# Side-chain replacements in a minibinder against a retrotransposon beta-barrel protein

A phenylalanine stood on one of the target's strands, near a tyrosine and a leucine, offering an aromatic ring for a binder to pack against. The target was a Pentapetalae protein annotated as containing a beta-barrel domain like that of the retrovirus-related Pol polyprotein from transposon TNT 1-94.

Target sequence, possibly a single domain: MIMPNSGNCGYAYYTSTNDGYRGVWLLDSGATDHMTFTAMDFTTTSLPRRTNIANANGVTSPVTGAGTMTSSPKLQLHNTLFVSSLSHKLLSVSQVTSDLNCIVLMYPTFCLLQDILTKEIIGCGTKRGGLYYMEDLSVG

Starting 76-residue minibinder: KIRLSDLEKMSYEELKEFAEDNDVEYYEDEDNLYIVFEIPESLLEEDGEDDDELVFVLFIFNKKTGRSKYFVFRRQ

A model of the two together, with the target as the first chain:
């Protein structure tokens, strides 16, 4: 398993797009951790494993919290970082595949999270403006 | 109108025929058939509004079990 080491700096590709507080998670293959811009998303809090996040340009942003997000009874995002400067919630491909033991399937207009063992679809997203947004993570 | 409960009753061959007859995108892998369509919510056989925005429907048929499930997303 390749996880970001205990280094204080995490990374993300997407740092500025339109309004993301609609509860939609942007799928980010460059993100080392799940990230949100609001602590209101957490069902429980925890100690962050990062002190800051750097984007592709080297610009850093402070991490001021962490917690668990519960999208559904069977879909929990542990160790999500609170980074108030983000414009969107970011779903880490690395973290989600490791933590949920799933693969990401990318189709031209949608994407899926699929359990490796059972082959069940545990999440899906749609493509908007060339980017994939995980729609199912916000539905009850 | 499209009734998702009717799709849930269809076999693999009926679902492929449905998709082909209606020019609906479909994909498949070893385990599943995926049917994808984006339509006004008013065209679903649901309690939709006349002025509803488009909804994205992902219908998944498990070829191994014969069971299906679907997701309907409204964009806000």
């Amino acid at each position: 398993m390749i996880m970001p080491n205990s280094g204080n700096c995490g990374y993300a590709y997407y740092t500025s797009t339109n309004d993301g507080y609609r509860g939609v998670w942007l799928l980010d293959s460059g993100a080392t951790d799940h990230m949100t811009f609001t602590a209101m998303d957490f069902t429980t809090t925890s100690l962050p494993r990062r002190t800051n996040i750097a984007n592709a340009n080297g610009v850093t942003s402070p991490v001021t919290g962490a917690g668990t997000m519960t999208s559904s009874p069977k879909l929990q995002l542990h160790n999500t970082l609170f980074v108030s400067s983000l414009s969107h919630k970011l779903l880490s491909v690395s973290q989600v595949t490791s933590d949920l033991n799933c693969i990401v399937l990318m189709y031209p207009t949608f994407c899926l999270l699929q359990d490796i063992l059972t082959k069940e679809i545990i999440g899906c997203g749609t493509k908007r403006g060339g980017l994939y947004y995980m729609e199912d993570l916000s539905v009850g | 109108k499209i009734r998702l409960s009717d799709l849930e009753k269809m076999s693999y061959e009926e679902l492929k025929e449905f998709a082909e007859d209606n020019d609906v995108e479909y994909y498949e892998d070893e385990d599943n058939l995926y049917i994808v369509f984006e339509i006004p919510e008013s065209l679903l056989e649901e309690d939709g509004e006349d002025d509803d925005e488009l909804v994205f429907v992902l219908f998944i048929f498990n070829k191994k079990t014969g069971r299906s499930k679907y997701f309907v997303f409204r964009r806000q």

Every structure and binding verdict here came from computation, not experiment.

Below, residues numbered above 100 belong to the target and all others to the binder. Initially, the binder's Tyr27, Tyr34, Val36, Phe56 and Leu58 covered the area around Tyr107 and Phe110. Ile60 and Lys69 met Ile121, while Phe71 and Phe73 lay against Cys124. Each mutant was built from the best design so far and compared with it.

## F73S+R75K

Predicted affinity barely moved, and the starting design stayed. On strand 4, Phe73 had packed against Cys124, Glu135 and Asp136, whereas serine kept only Glu135, adding a hydrogen bond to it. Loop residue Arg75 had sat near the like-charged Arg128, which lysine only grazed. These polar changes may have offset the lost packing.

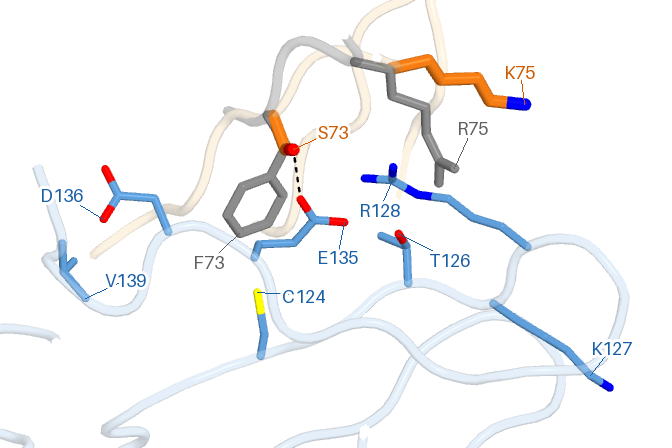
F73S+R75K near Cys124, Arg128 and Glu135, with old side chains gray, new ones orange and target residues blue. Only one of the repeated predictions is pictured each time, with dashes for its possible hydrogen bonds; some don't hold up in repeat predictions, and the text doesn't count them.

## Y27M+F73K

Predicted affinity fell, and the pair was dropped. Tyr27, on strand 1, had rested against Tyr107, Pro108 and Phe110. With both it and Phe73 replaced by flexible chains, the binder could not be placed reliably, so the new contacts were unknown.

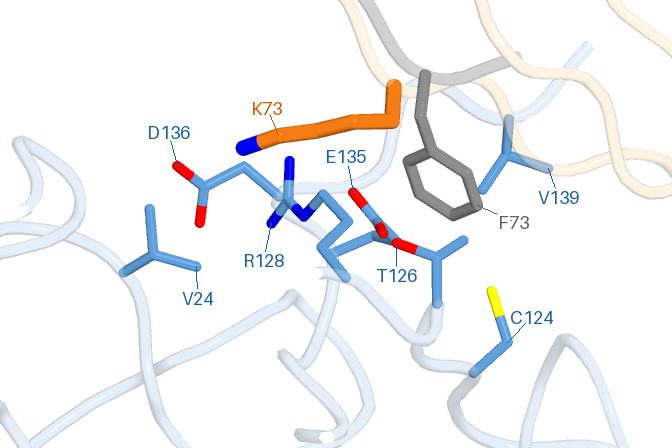
F73K with the target's Cys124, Glu135 and Asp136.

## L58I+R75Y

The predicted effect was neutral, so neither replacement was kept. On strand 3, isoleucine preserved leucine's nonpolar contacts with Phe110 and Cys124. Tyr75 removed the charge near Arg128 but found no lasting partner. Meanwhile, Phe73 gained Gly125 and Phe56 lost Phe110.

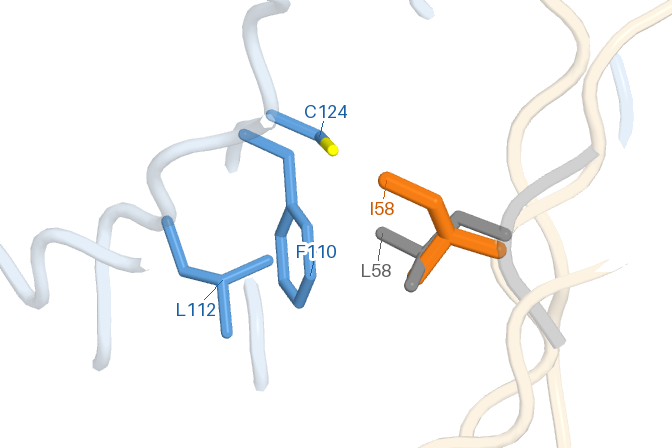
L58I beside the target's Phe110, Leu112 and Cys124.

## Y27S+L58K

This mutant was expected to reduce affinity sharply and was discarded. No dependable binding geometry emerged. Serine removed the ring that had met Tyr107, and lysine put a charge where leucine had touched Phe110 and Cys124. Either could have been responsible.

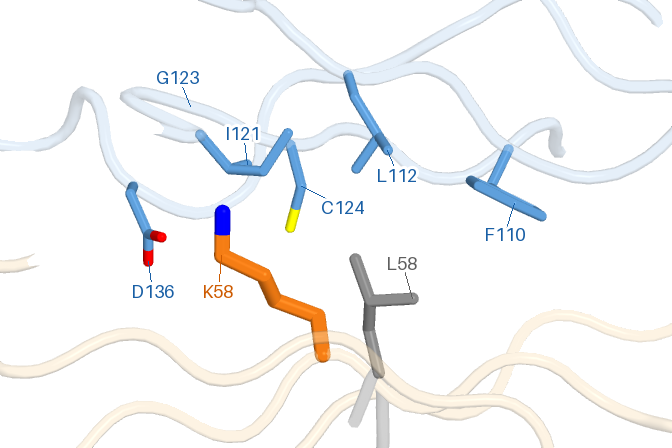
L58K with the target's Phe110, Leu112 and Cys124.

## N32Y

Predicted affinity rose, making this the best design so far. Asn32, on strand 2, had only brushed Gln114, Lys119 and Ile121. Tyrosine packed against Ile121 and hydrogen-bonded to the Lys119 backbone. Its combination of reach, nonpolar surface and a polar tip probably suited this target loop.

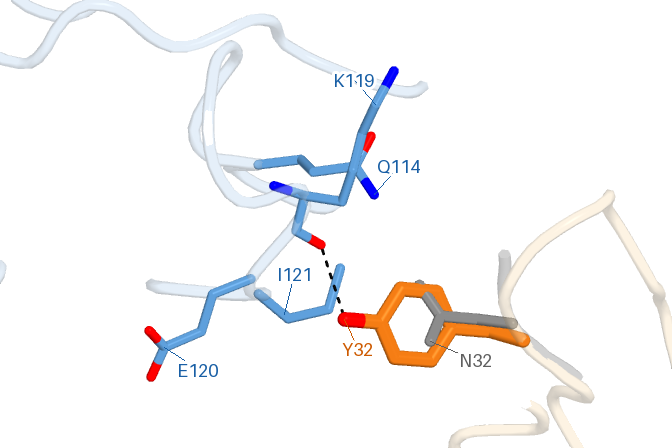
N32Y beside the target's Gln114, Lys119 and Ile121.

## Y34D+R74Q

The predicted effect was strongly negative, and the N32Y design stood. Tyr34, on strand 2, had contacted Tyr107, Phe110 and Leu112, while loop residue Arg74 had hardly reached Arg128. The mutant's placement was uncertain, but a short, charged aspartate facing that hydrophobic patch seemed the likelier cause.

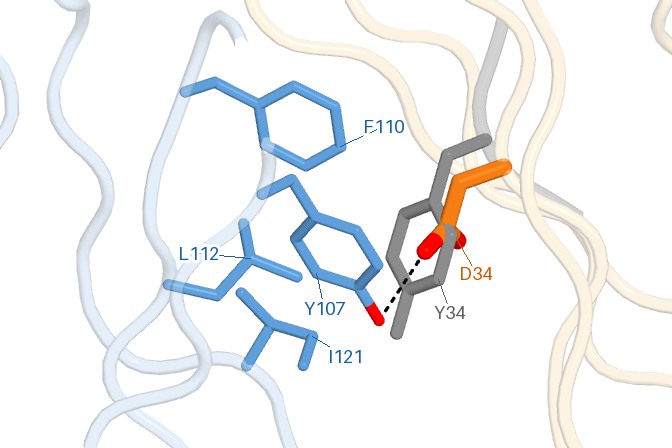
Y34D with the target's Tyr107, Phe110 and Leu112.

## L54E

Predicted affinity held level, and the replacement was not retained. Neither leucine nor glutamate at this strand 3 position touched the target consistently, which probably explained the tolerance for a charge.

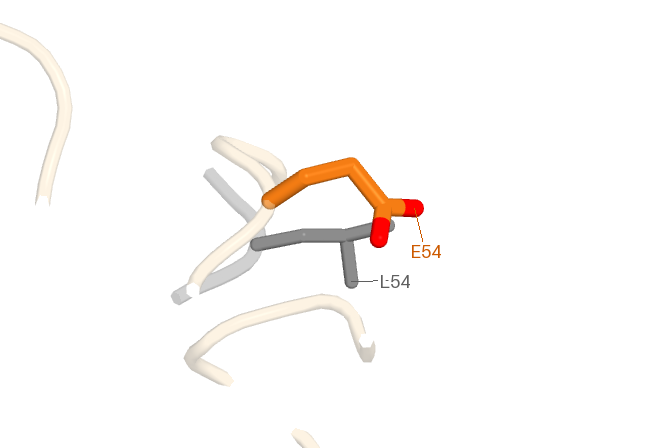
L54E, with no target residue close enough to show.

## V36A+F71Y

The pair was expected to enhance affinity and joined N32Y in the best design so far. On strand 2, alanine still touched Phe110, as valine had. On strand 4, tyrosine kept phenylalanine's contact with Cys124. The unchanged contacts did not explain the gain, and neither replacement could be credited alone.

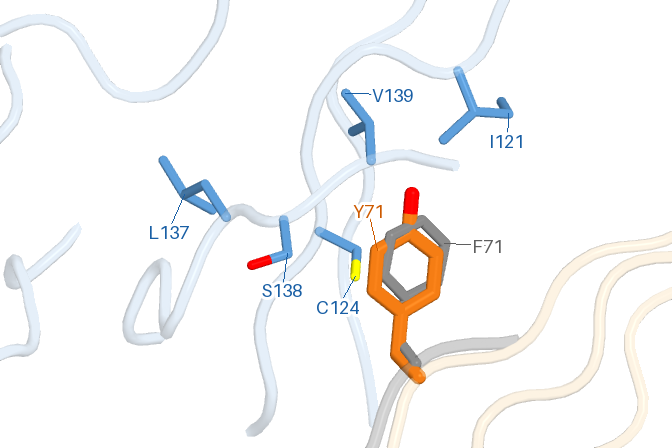
F71Y near the target's Ile121, Cys124 and Leu137.

## R74P

The predicted effect was negligible, and arginine stayed. Position 74 now hydrogen-bonded to Arg128 through its own backbone, and proline preserved that bond, suggesting that the side chain mattered little. Leu58 lost contact with Cys124.

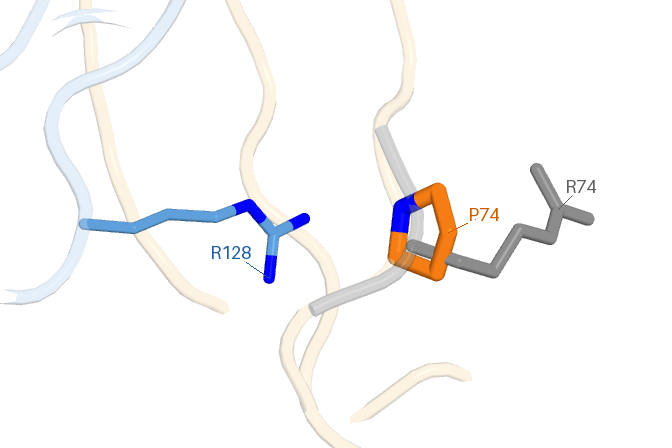
R74P beside the target's Arg128.

## Y27L

Predicted affinity declined, so Tyr27 was retained. Leucine still met Tyr107 and Phe110 but no longer reached Pro108. Aromatic rings often pack well against proline, and this single replacement suggested that hydrophobicity alone could not substitute for tyrosine's broad face.

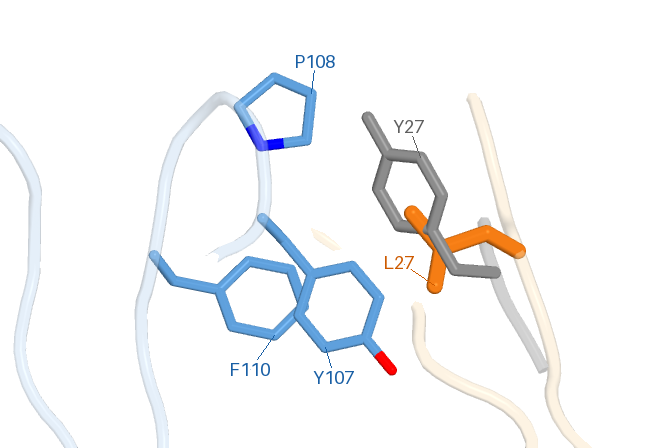
Y27L against the target's Tyr107, Pro108 and Phe110.

## F56Y+L58M

These strand 3 replacements had a negative predicted effect and were set aside. Phe56 had touched Thr109, Phe110 and Thr126, but tyrosine kept only Thr126. Methionine preserved leucine's partners, while Ala36 lost Phe110. Tyr70 gained Gly140, Tyr71 gained Gly123 and Leu137, and Arg75 moved away from Arg128. Poorer coverage of Phe110 may have outweighed those changes.

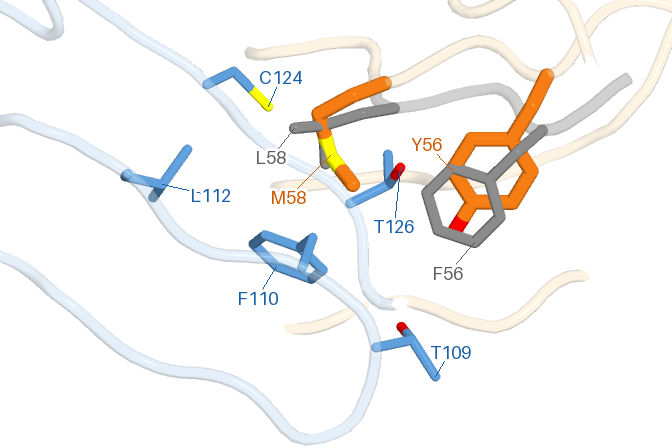
F56Y+L58M near the target's Thr109, Phe110, Cys124 and Thr126.

## D29E+Y34H

Predicted affinity fell steeply, and the mutant was abandoned. Position 29, on strand 1, traded a marginal contact with Tyr107 for marginal ones with Leu105 and Gln114. His34 merely skimmed Tyr107, Phe110 and Leu112, where tyrosine had packed. Contacts also disappeared between Tyr32 and Ile121, Leu58 and Cys124, and Phe73 and Thr126. The smaller, more polar ring probably filled the patch poorly, although its effect was not isolated.

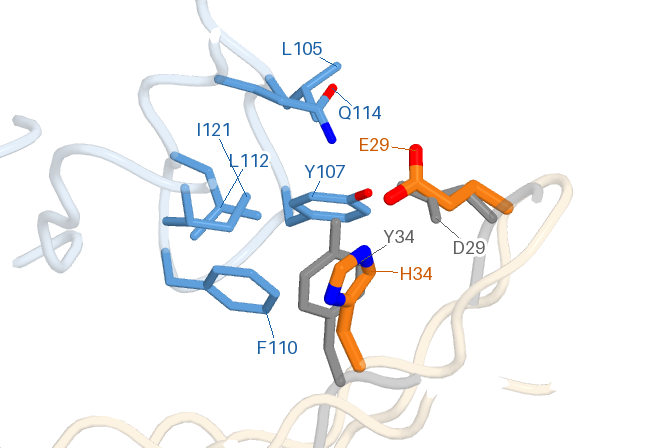
D29E+Y34H with the target's Leu105, Tyr107, Phe110, Leu112 and Gln114.

## Y27A+Y71F

This combination was expected to reduce affinity and was not adopted. Alanine kept Tyr107 but lost Pro108 and Phe110, while the restored Phe71 still met Cys124. The missing ring at position 27 was a plausible cause, consistent with Y27L, leaving the value of the Tyr71 hydroxyl unresolved.

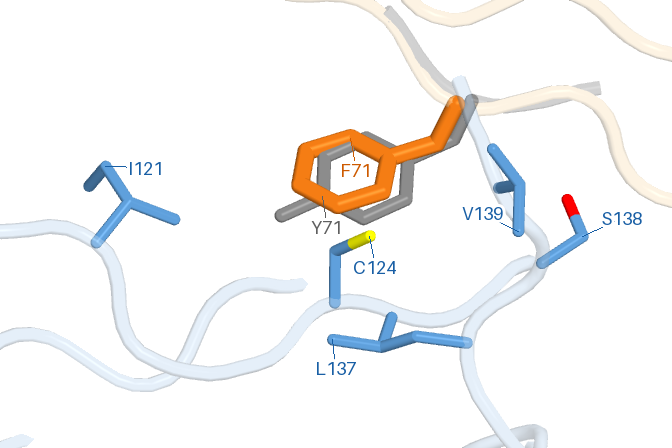
Y71F near the target's Ile121, Cys124 and Leu137.

## L58V+K69Q

The predicted effect was positive, and both replacements entered the best design so far. Valine kept Phe110 and Cys124, and on strand 4 glutamine preserved lysine's hydrogen bond to the Ile121 backbone. Glu25 gained packing and a hydrogen bond with Thr109, Tyr71 gained Gly123, and Phe56 lost Thr109 and Phe110. The shorter valine may have let the surfaces settle differently, but it was not tried alone.

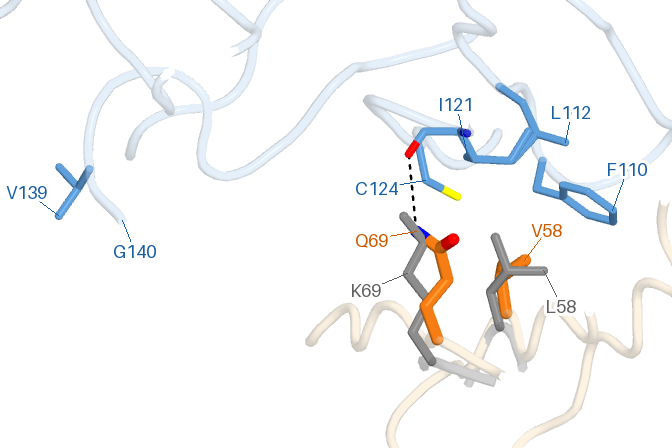
L58V+K69Q with the target's Phe110, Ile121 and Cys124.

## S42N+R74P

Predicted affinity was essentially unchanged, and neither replacement was carried forward. Loop position 42 had no stable target contact either way. Arg74 had lightly touched Arg128 and Glu135, and proline grazed only Glu135, again suggesting a dispensable side chain.

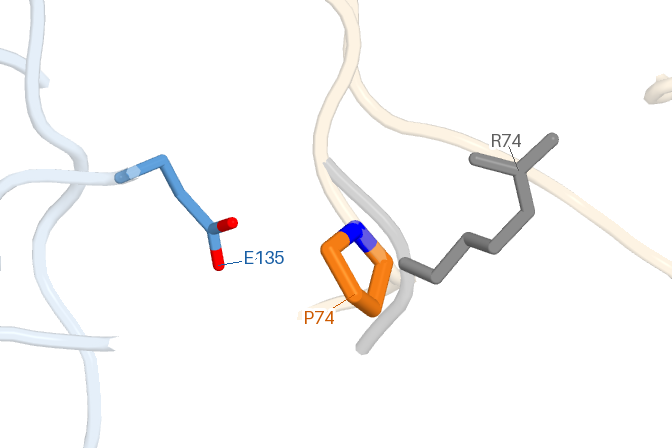
R74P beside the target's Glu135.

## L43P+L44V

The predicted effect was again neutral, and both leucines stayed. These loop positions made no sustained contact with the target before or after, so their shapes probably mattered little to the interface.

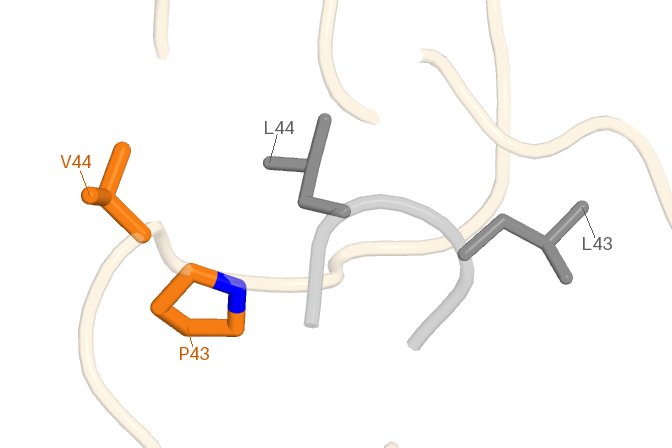
L43P+L44V, with the old binder laid onto the new pose and no target residue close enough to show.

## Y32W+Q69Y

Predicted affinity dropped, and the pair was rejected. Tryptophan kept the Lys119 backbone hydrogen bond and the Ile121 packing, and also pressed against Lys119 and Glu120. Tyr69 still bonded to the Ile121 backbone. The contacts did not account for the decline, though two bulkier residues may have crowded the same loop.

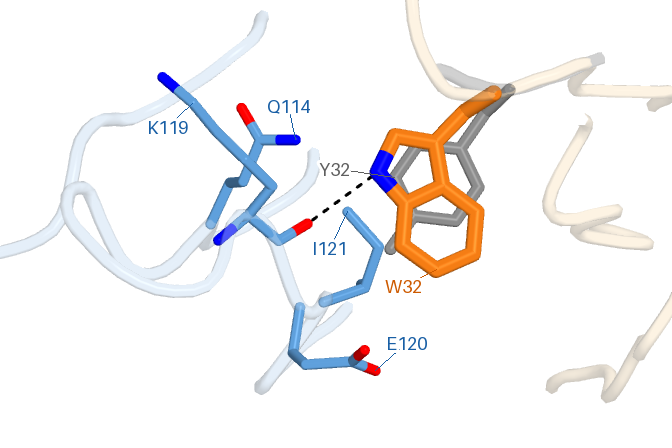
Y32W beside the target's Lys119, Glu120 and Ile121.

## Y32R+A36V

The predicted effect was negative, so Tyr32 and Ala36 remained. Arginine reproduced tyrosine's contacts with Lys119 and Ile121, and valine still touched Phe110. Ile60 lost Ile121 as Tyr71 gained it. A positive charge near Lys119 or renewed bulk at position 36 might have been costly, but the contacts did not settle this.

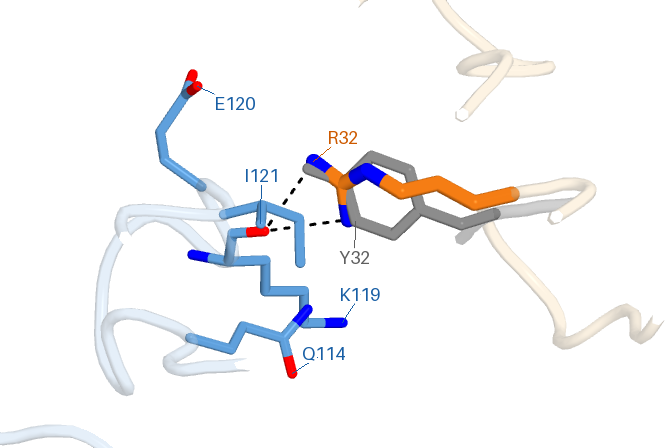
Y32R beside the target's Lys119, Glu120 and Ile121.

## D6E+Q69K

Predicted affinity stayed about the same, and the pair was not kept. Position 6, on helix 1, had no regular target contact with either residue. Lys69 maintained the Ile121 backbone bond and added packing there. This hinted that the earlier L58V+K69Q gain owed more to valine than to glutamine.

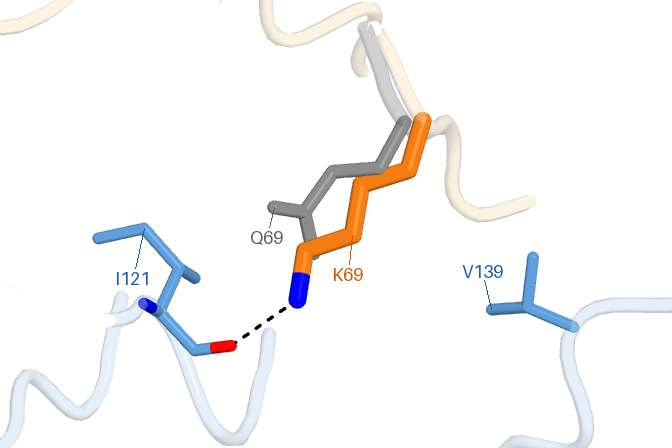
Q69K near the target's Ile121 and Val139.

## The final design and what the predictions favored

The best design overall carried N32Y+V36A+L58V+K69Q+F71Y. Its predicted affinity was far higher than that of the start, and its interface was modelled with confidence.

Final sequence: KIRLSDLEKMSYEELKEFAEDNDVEYYEDEDYLYIAFEIPESLLEEDGEDDDELVFVVFIFNKKTGRSQYYVFRRQ

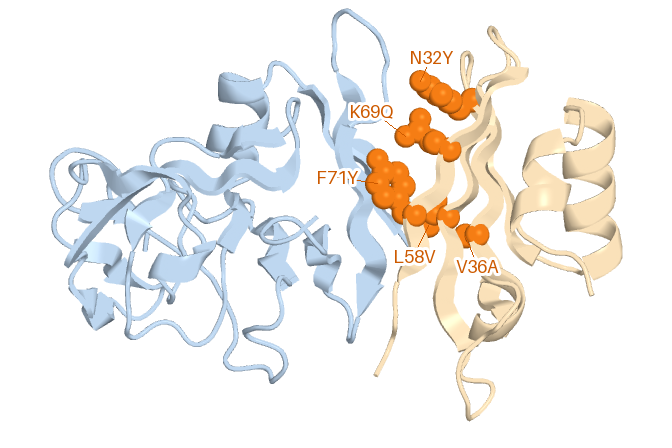
The final complex, with the target pale blue, the binder pale orange and side chains that differ from the start as orange spheres.

The predictions favored broad aromatic coverage of the target's hydrophobic patch, with Tyr27 against Tyr107, Pro108 and Phe110, and Tyr34 against Tyr107, Phe110 and Leu112. Beside them, the compact, nonpolar Ala36 and Val58 met Phe110, although each arrived with a second replacement. Glu25 added a hydrogen bond to Thr109.

At the Lys119 to Ile121 loop, the predictions favored tyrosine at position 32 for both packing and hydrogen bonding, with Ile60 alongside. Glutamine and lysine served similarly as backbone hydrogen-bond partners at position 69. Phe56, Tyr71 and Phe73 covered the strand from Gly123 to Thr126, though the Phe73 ring appeared replaceable in one mutant. Positions 6, 42 to 44, 54, 74 and 75 offered little predicted gain.

The predictions argued most directly against losing the ring at position 27. With less certainty, since these came in pairs, they also disfavored smaller polar residues at 34, a charge at 58, tryptophan or arginine at 32, and tyrosine at 56 or 69.